# Minibinder variants against a Stenotrophomonas tail fiber assembly protein

A tryptophan in a proline-rich loop was the landmark of this site on the tail fiber assembly protein from Stenotrophomonas. Beside it ran a helix with an acidic face, and farther along lay a strand carrying a tyrosine. All structures and binding outcomes described here came from computation, not experiment.

Target sequence: MYAVNGKGYRVVSDATQLLPGETAMTVLPDDLVARLKVLEARSDRDLELRASDWTQMADAPLTALEKASYQAYRQALRDLPSAPGFPDVPWPPVPVIKDGAASNGQGTIHP

Starting design, a 75-residue minibinder: SERERRLEELIRRLYEILRREFGFEESFEDFRRLIREMLAEGKTAHNFREAMRKRGVHIGPGDEAFELFVEIRRA

Modelled complex:
Amino acid sequence: MYAVNGKGYRVVSDATQLLPGETAMTVLPDDLVARLKVLEARSDRDLELRASDWTQMADAPLTALEKASYQAYRQALRDLPSAPGFPDVPWPPVPVIKDGAASNGQGTIHP
Amino acid sequence: SERERRLEELIRRLYEILRREFGFEESFEDFRRLIREMLAEGKTAHNFREAMRKRGVHIGPGDEAFELFVEIRRA
Repeated sequence: MYAVNGKGYRVVSDATQLLPGETAMTVLPDDLVARLKVLEARSDRDLELRASDWTQMADAPLTALEKASYQAYRQALRDLPSAPGFPDVPWPPVPVIKDGAASNGQGTIHP
Repeated sequence: SERERRLEELIRRLYEILRREFGFEESFEDFRRLIREMLAEGKTAHNFREAMRKRGVHIGPGDEAFELFVEIRRA
């Protein structure tokens, strides 16, 4: 059976595994699953925006290229709920910041 | 390196939580490869949540396992 709340659903063996605020369901109709996936995706999108807030600070240890990559990433996150087919759409990838390669921009400015 | 050692430590901690709390049956080496592939591809916490759901593990914001993945991504 399923344990359902306002943030999603999970599989449980029986009612003893329910947490406070969860509703037990034997069957999840497809339309309910679709709605729960929307709620999960919006919650996770908000998390990614908050987790990347530091990249927008003036003293963030990022190159200009890395800052631009995070700005584009954050814009893609903001646009994500409006994408056709949301939440079943490609998630924008987090900019990859490799150790020592580009985190401080090698101390140089690239045109 | 110290970053690589910390990354390995966090991945191992996450694996132990999944084993202990969710009965996760995949090997550590398979799990480590999954995590490293996700990091290389710029996968988000949402992608990790979906990968765990496919494996019967339901986690979200506030769960130690979920927060460890967020920390691993920043390592």

Binder T44 and H46 rested against that tryptophan, target W91. Binder R53, R49 and R73 formed salt bridges with target E40, D44 and E48, respectively, while binder G42 made a backbone hydrogen bond with target V94. Each round modified the working design, meaning the best variant up to that point, and was compared with it.

## Round 1: A45L and R74L

Binder A45 hydrogen-bonded through its backbone to target E48, and binder R74 grazed target A51. With leucine at both positions, the variant ranked about the same and was not kept. L45 retained the bond and lay against target L47 and E48, while L74 reached target W54. The added nonpolar contact brought no evident net benefit.

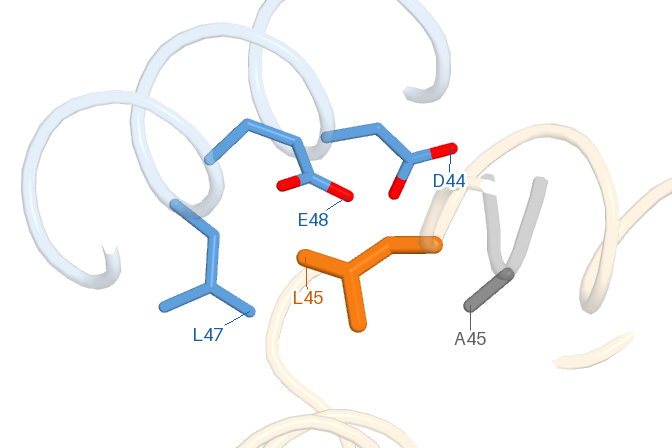
A45L near target D44, L47 and E48, with the old side chain gray, the new one orange and target residues blue. Here and below, any dashes link polar atoms that lie close in one sampled model; the text goes by what most predictions agree on, which may be fewer bonds.

## Round 2: A45R, N47E and H58D

Besides A45, these mutations replaced binder N47, which brushed target W91, and H58, which lay against target Y9 and R10. Predicted binding was far weaker. No reliable pose emerged, so the cause remained uncertain, although two new carboxylates may have suited this acidic site poorly.

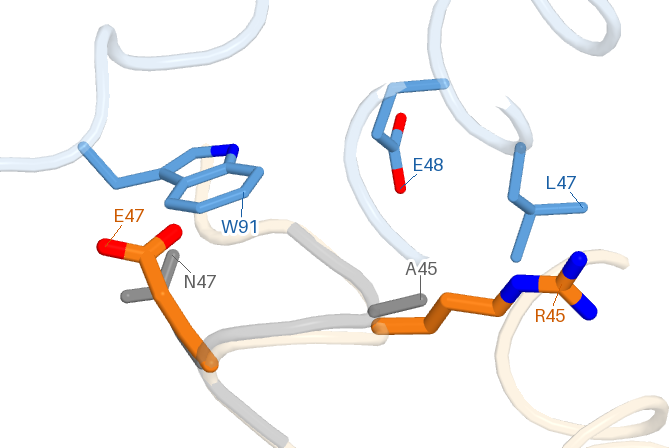
A45R and N47E laid onto the earlier pose, near target L47, E48 and W91.

## Round 3: I59F

I59, on the binder's strand, had no persistent contact with the target. Computed binding went up sharply with phenylalanine, and this became the working design. F59 only skimmed target E40, but binder F66 and V70 now met target D44 and L47, respectively. The larger ring may have acted indirectly, adjusting the binder's packing and the seating of its fourth helix.

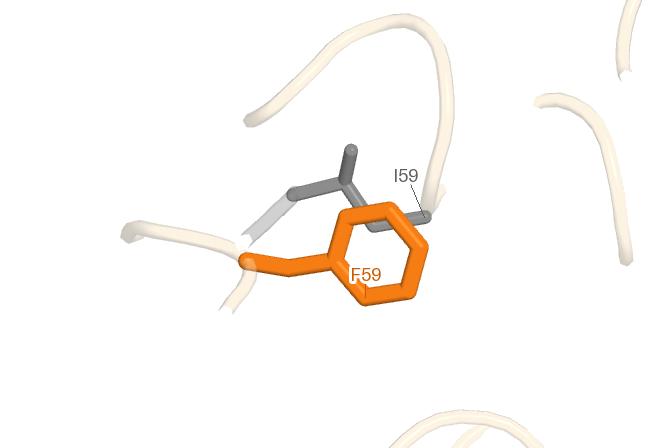
I59F, with no target residue near enough to be drawn.

## Round 4: F59Y and R73L

Binder F59 lightly touched target E40, while R73, on the fourth helix, paired with target E48 and leaned on target V94. The double mutant ranked far worse. Y59 made only glancing contacts, and L73 scarcely reached target E48. The lost salt bridge was a plausible cause, but the tyrosine hydroxyl could also have contributed.

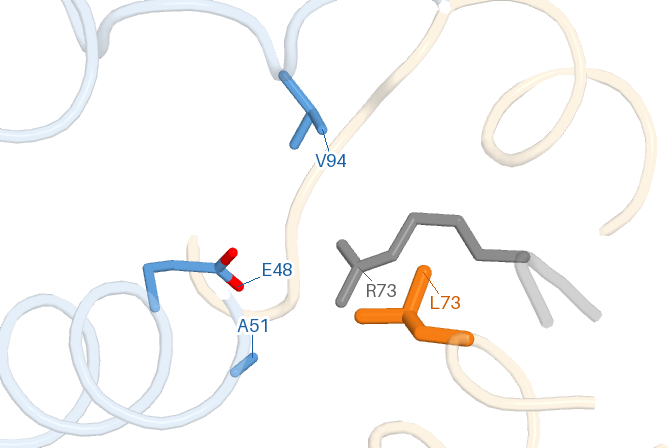
R73L near target E48, A51 and V94.

## Round 5: K43I

Binder loop residue K43 made marginal contact with target V94. Isoleucine was computed to be strongly unfavorable. I43 had no lasting contact, and the shifted binder lost G42's bond to target V94 and T44's packing against target W91, despite gaining backbone bonds elsewhere. A beta-branched side chain may have distorted the loop.

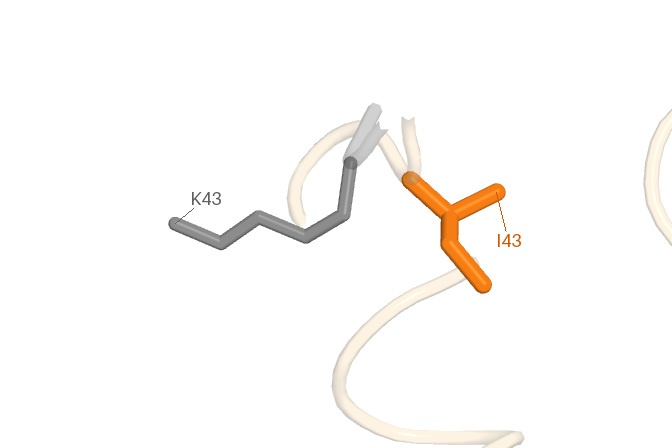
K43I, with the old binder laid onto the new pose and no target residue close enough to show.

## Round 6: Y15W

Y15, in the binder's first helix, did not consistently touch the target. Predicted binding was essentially unchanged with tryptophan, so the working design stood. W15 made no steady contact either, which probably explained the indifference.

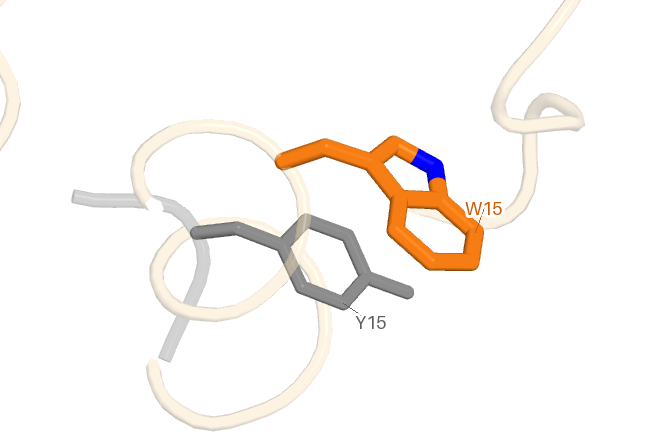
Y15W, with no target residue within drawing range.

## Round 7: L39E, K43E and R73D

Binder L39 and K43 grazed target V96 and V94, respectively, and binder R73 bridged to target E48. Computed binding went down steeply. Neither new glutamate held a contact, D73 sat near the like charge of target E48, and binder G42 lost its backbone bond. Repulsion and loop displacement were both likely costs, though the three mutations could not be separated.

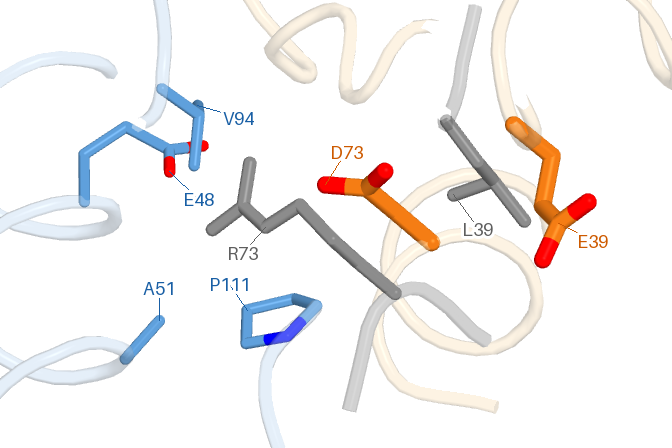
R73D and L39E with target E48, A51, V94 and P111.

## Round 8: P61I and V70D

Binder loop residue P61 rested on target K7, and V70, in the fourth helix, on target L47. The pair of mutations ranked worse. I61 moved against target L39 and E40, while D70 still touched target L47 but approached target E48. Placing an acid beside a leucine and another acid may have hurt, as may losing proline's rigidity.

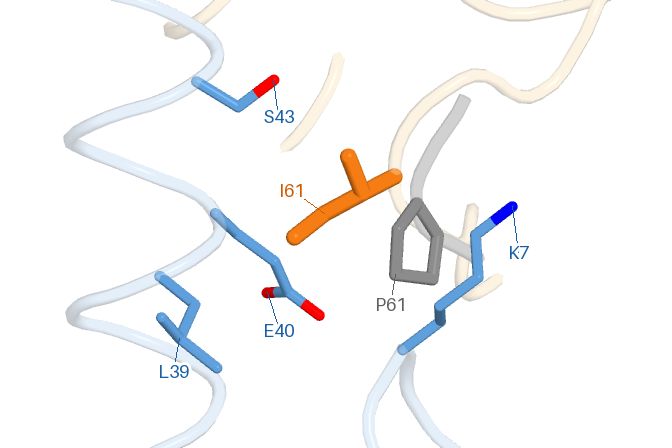
P61I among target K7, L39, E40 and S43.

## Round 9: L39W

L39, on the binder's second helix, just reached target V96. Tryptophan made predicted binding weaker. W39 found no stable partner, and the pose shifted, bringing binder R74 onto target W54. The contacts did not clearly explain the decline.

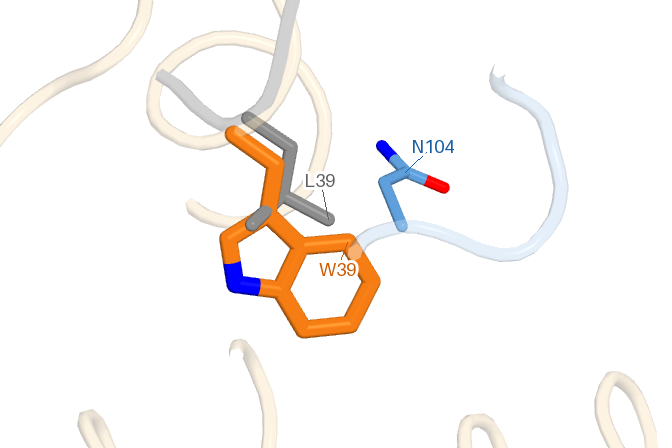
L39W near target N104.

## Round 10: T44S

Binder T44 sat against target E48 and W91, just ahead of the binder's third helix. Serine was computed to be unfavorable. S44 kept both contacts and even added a hydrogen bond to target W91. Threonine's methyl group may have supplied a closer fit or a restraint on the loop that the new bond could not replace.

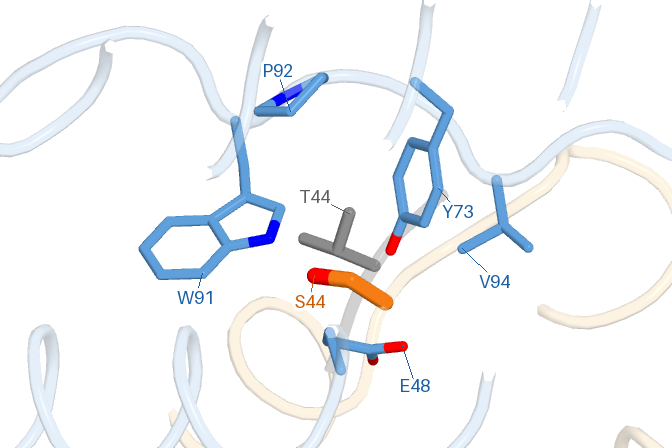
T44S with target E48, Y73, W91, P92 and V94.

## Round 11: T44I, R49E and R73Y

Binder T44 touched target E48 and W91, R49 paired with target E40 and D44, and R73 paired with target E48. The triple mutant ranked far worse. It could not be placed on the target with confidence. Removing two salt-bridging arginines, one by charge reversal, was a likely reason, although isoleucine's share was unknown.

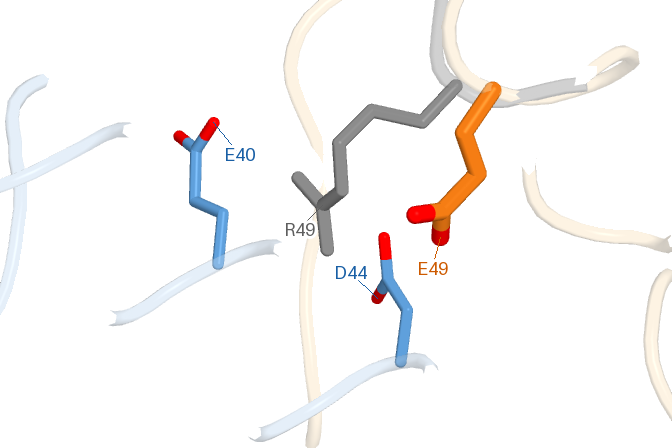
R49E laid onto the earlier pose, beside target E40 and D44.

## Round 12: E41G and A45R

Binder E41, ending the second helix, brushed target P93, and A45 offered its backbone bond to target E48. Predicted binding was stronger, and both mutations entered the working design. R45 kept that bond, added a salt bridge to the same glutamate and extended along target D44 and L47. G41 remained peripheral. The more positive charge may have suited the site, or glycine may have eased the turn, but neither mutation was tested alone.

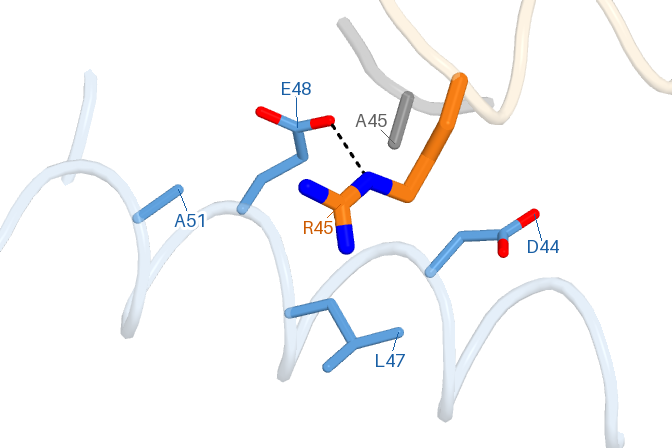
A45R near target D44, L47, E48 and A51.

## Round 13: H58D and I72A

Binder H58 now nestled against target Y2, Y9 and L28, whereas binder I72 had no regular target contact. Together the mutations were computed to be highly unfavorable. Neither new residue engaged the target. Aspartate was probably a poor substitute for a ring on this aromatic and nonpolar patch, consistent with round 2, but alanine might also have loosened the binder's own packing.

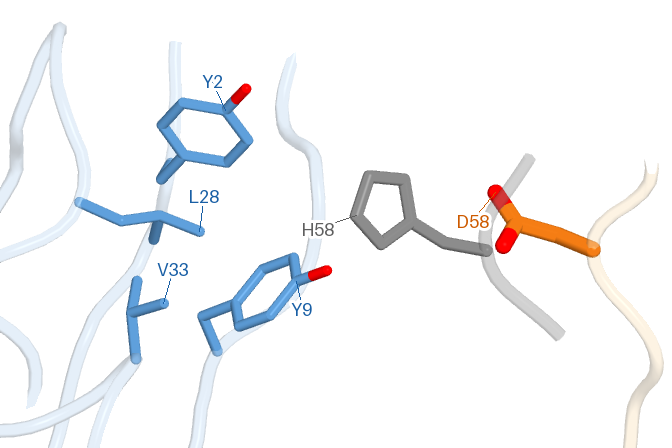
H58D with target Y2, Y9, L28 and V33.

## Round 14: R45V

Binder R45 lay along target D44, L47 and E48, forming a salt bridge with the last. Valine left computed binding about level and was not adopted. V45 preserved the packing and backbone bond without the charge, suggesting that this salt bridge was dispensable.

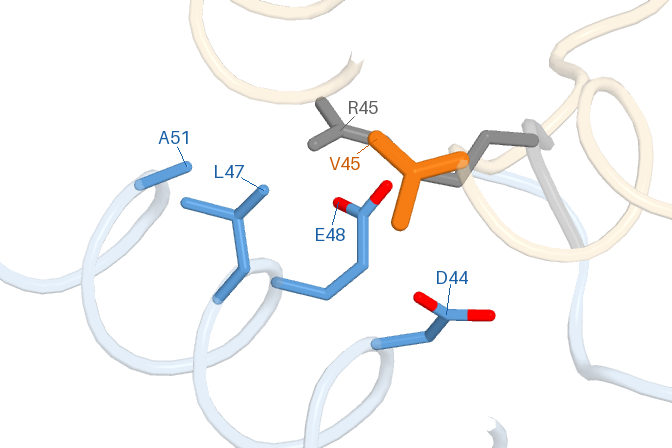
R45V beside target D44, L47, E48 and A51.

## Round 15: F22M and R49Y

F22, on the binder's first helix, contacted target V11, and R49 bridged target E40 and D44. Predicted binding became much weaker. The binder took a different pose, with Y49 against target D44 and L47, and M22 skimming target R10 and L19. As in round 11, losing the cation between two acids was a likely cause, though it was not isolated.

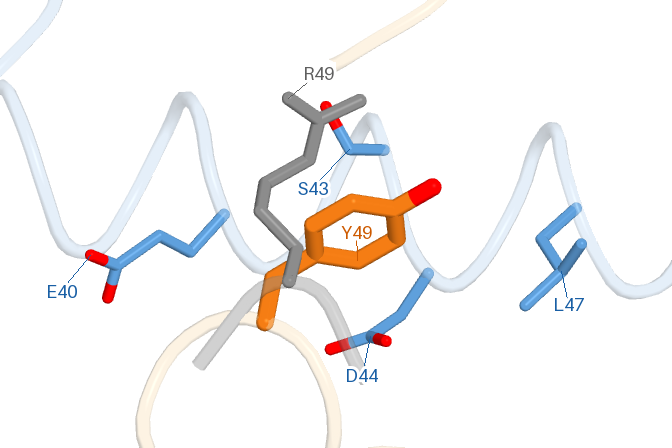
R49Y near target E40, S43, D44 and L47, with the old binder laid onto the new pose.

## Round 16: E21N and P61I

Binder E21 made faint contact with target V11, and P61 had no steady partner at this stage. Computed binding went down substantially. N21 gained a backbone bond with target M1, and I61 met target S43, neither of which explained the loss. P61I had also featured in round 8, so proline may have helped shape its loop.

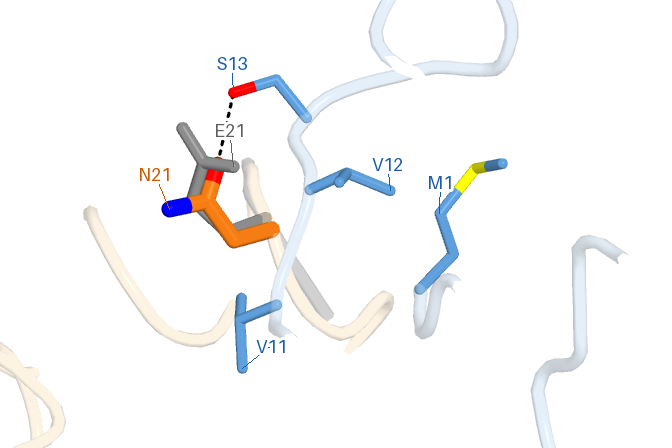
E21N near target M1, V11, V12 and S13.

## Round 17: Y15W, R45A and F66L

Binder Y15 had no consistent target contact, R45 covered target D44, L47 and E48, and F66 grazed target D44. The combination ranked better and became the working design. A45 kept only its backbone bond, L66 touched the target lightly, and W15 stayed clear. Elsewhere, binder T44 regained target W91, H58 hydrogen-bonded to target Y9, and P61 met target L39. Smaller side chains at binder positions 45 and 66 may have allowed better seating, but no single mutation could be credited.

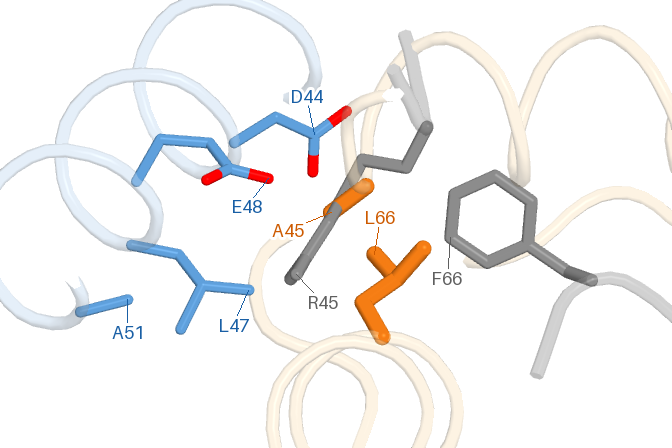
R45A and F66L with target D44, L47, E48 and A51.

## Round 18: R49K

R49, on the binder's third helix, still formed salt bridges with target E40 and D44. Predicted binding was weaker with lysine, and arginine stayed. K49 made both bridges, but the pose shifted, separating binder H46 from target A41 and binder H58 from target Y9. Arginine's reach and broad guanidinium group probably satisfied both acids in a geometry that suited the surrounding contacts.

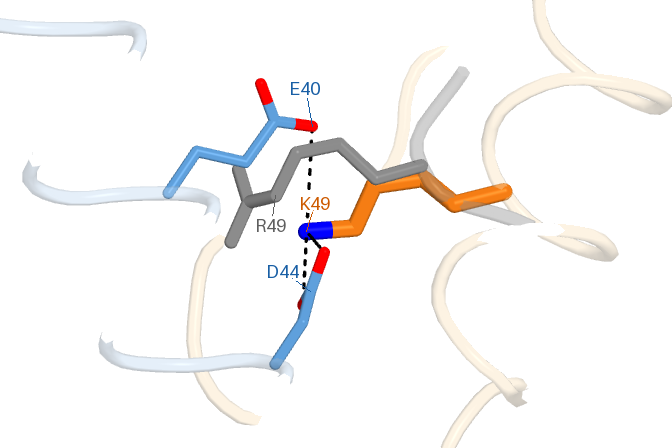
R49K beside target E40 and D44.

## The resulting design: Y15W, E41G, I59F and F66L

The best design came from round 17. It ranked far better than the start, and its interface was predicted with confidence.

Final sequence: SERERRLEELIRRLWEILRREFGFEESFEDFRRLIREMLAGGKTAHNFREAMRKRGVHFGPGDEALELFVEIRRA

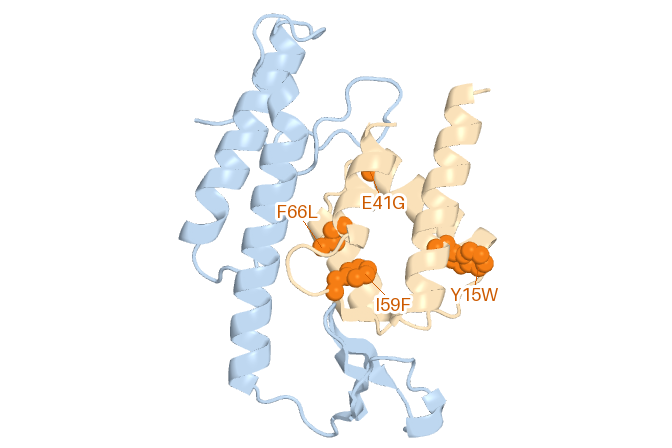
The whole final complex, with the target pale blue, the binder pale orange and side chains that differ from the start as orange spheres.

## What the predictions favored

The predictions favored a binder that met the target's acidic helix with arginines: R49 for target E40 and D44, and R73 for target E48. Even lysine fell short at binder position 49, while the evidence for R73 came only from combined mutations. Near target W91 and V94, they favored an intact binder loop, with G42 making its backbone bond, lysine over isoleucine at 43, and threonine over serine at 44. Binder H46, never varied, linked target W91 and D44.

Elsewhere on the binder, the better designs kept the H58 ring against target Y9, proline at 61 and a nonpolar V70 near target L47. Phenylalanine at 59 gave the only large predicted gain, apparently indirectly. Position 45 accommodated alanine, leucine, valine or arginine with its backbone bond intact. In the final model, binder E67 also paired with target R50, and binder R74 rested on target W54.

The predictions disfavored tryptophan at binder position 39, and every variant that introduced an acidic residue ranked lower, although each carried several mutations. Extra contacts alone were a poor guide, since several variants gained hydrogen bonds or packing while their predicted binding weakened.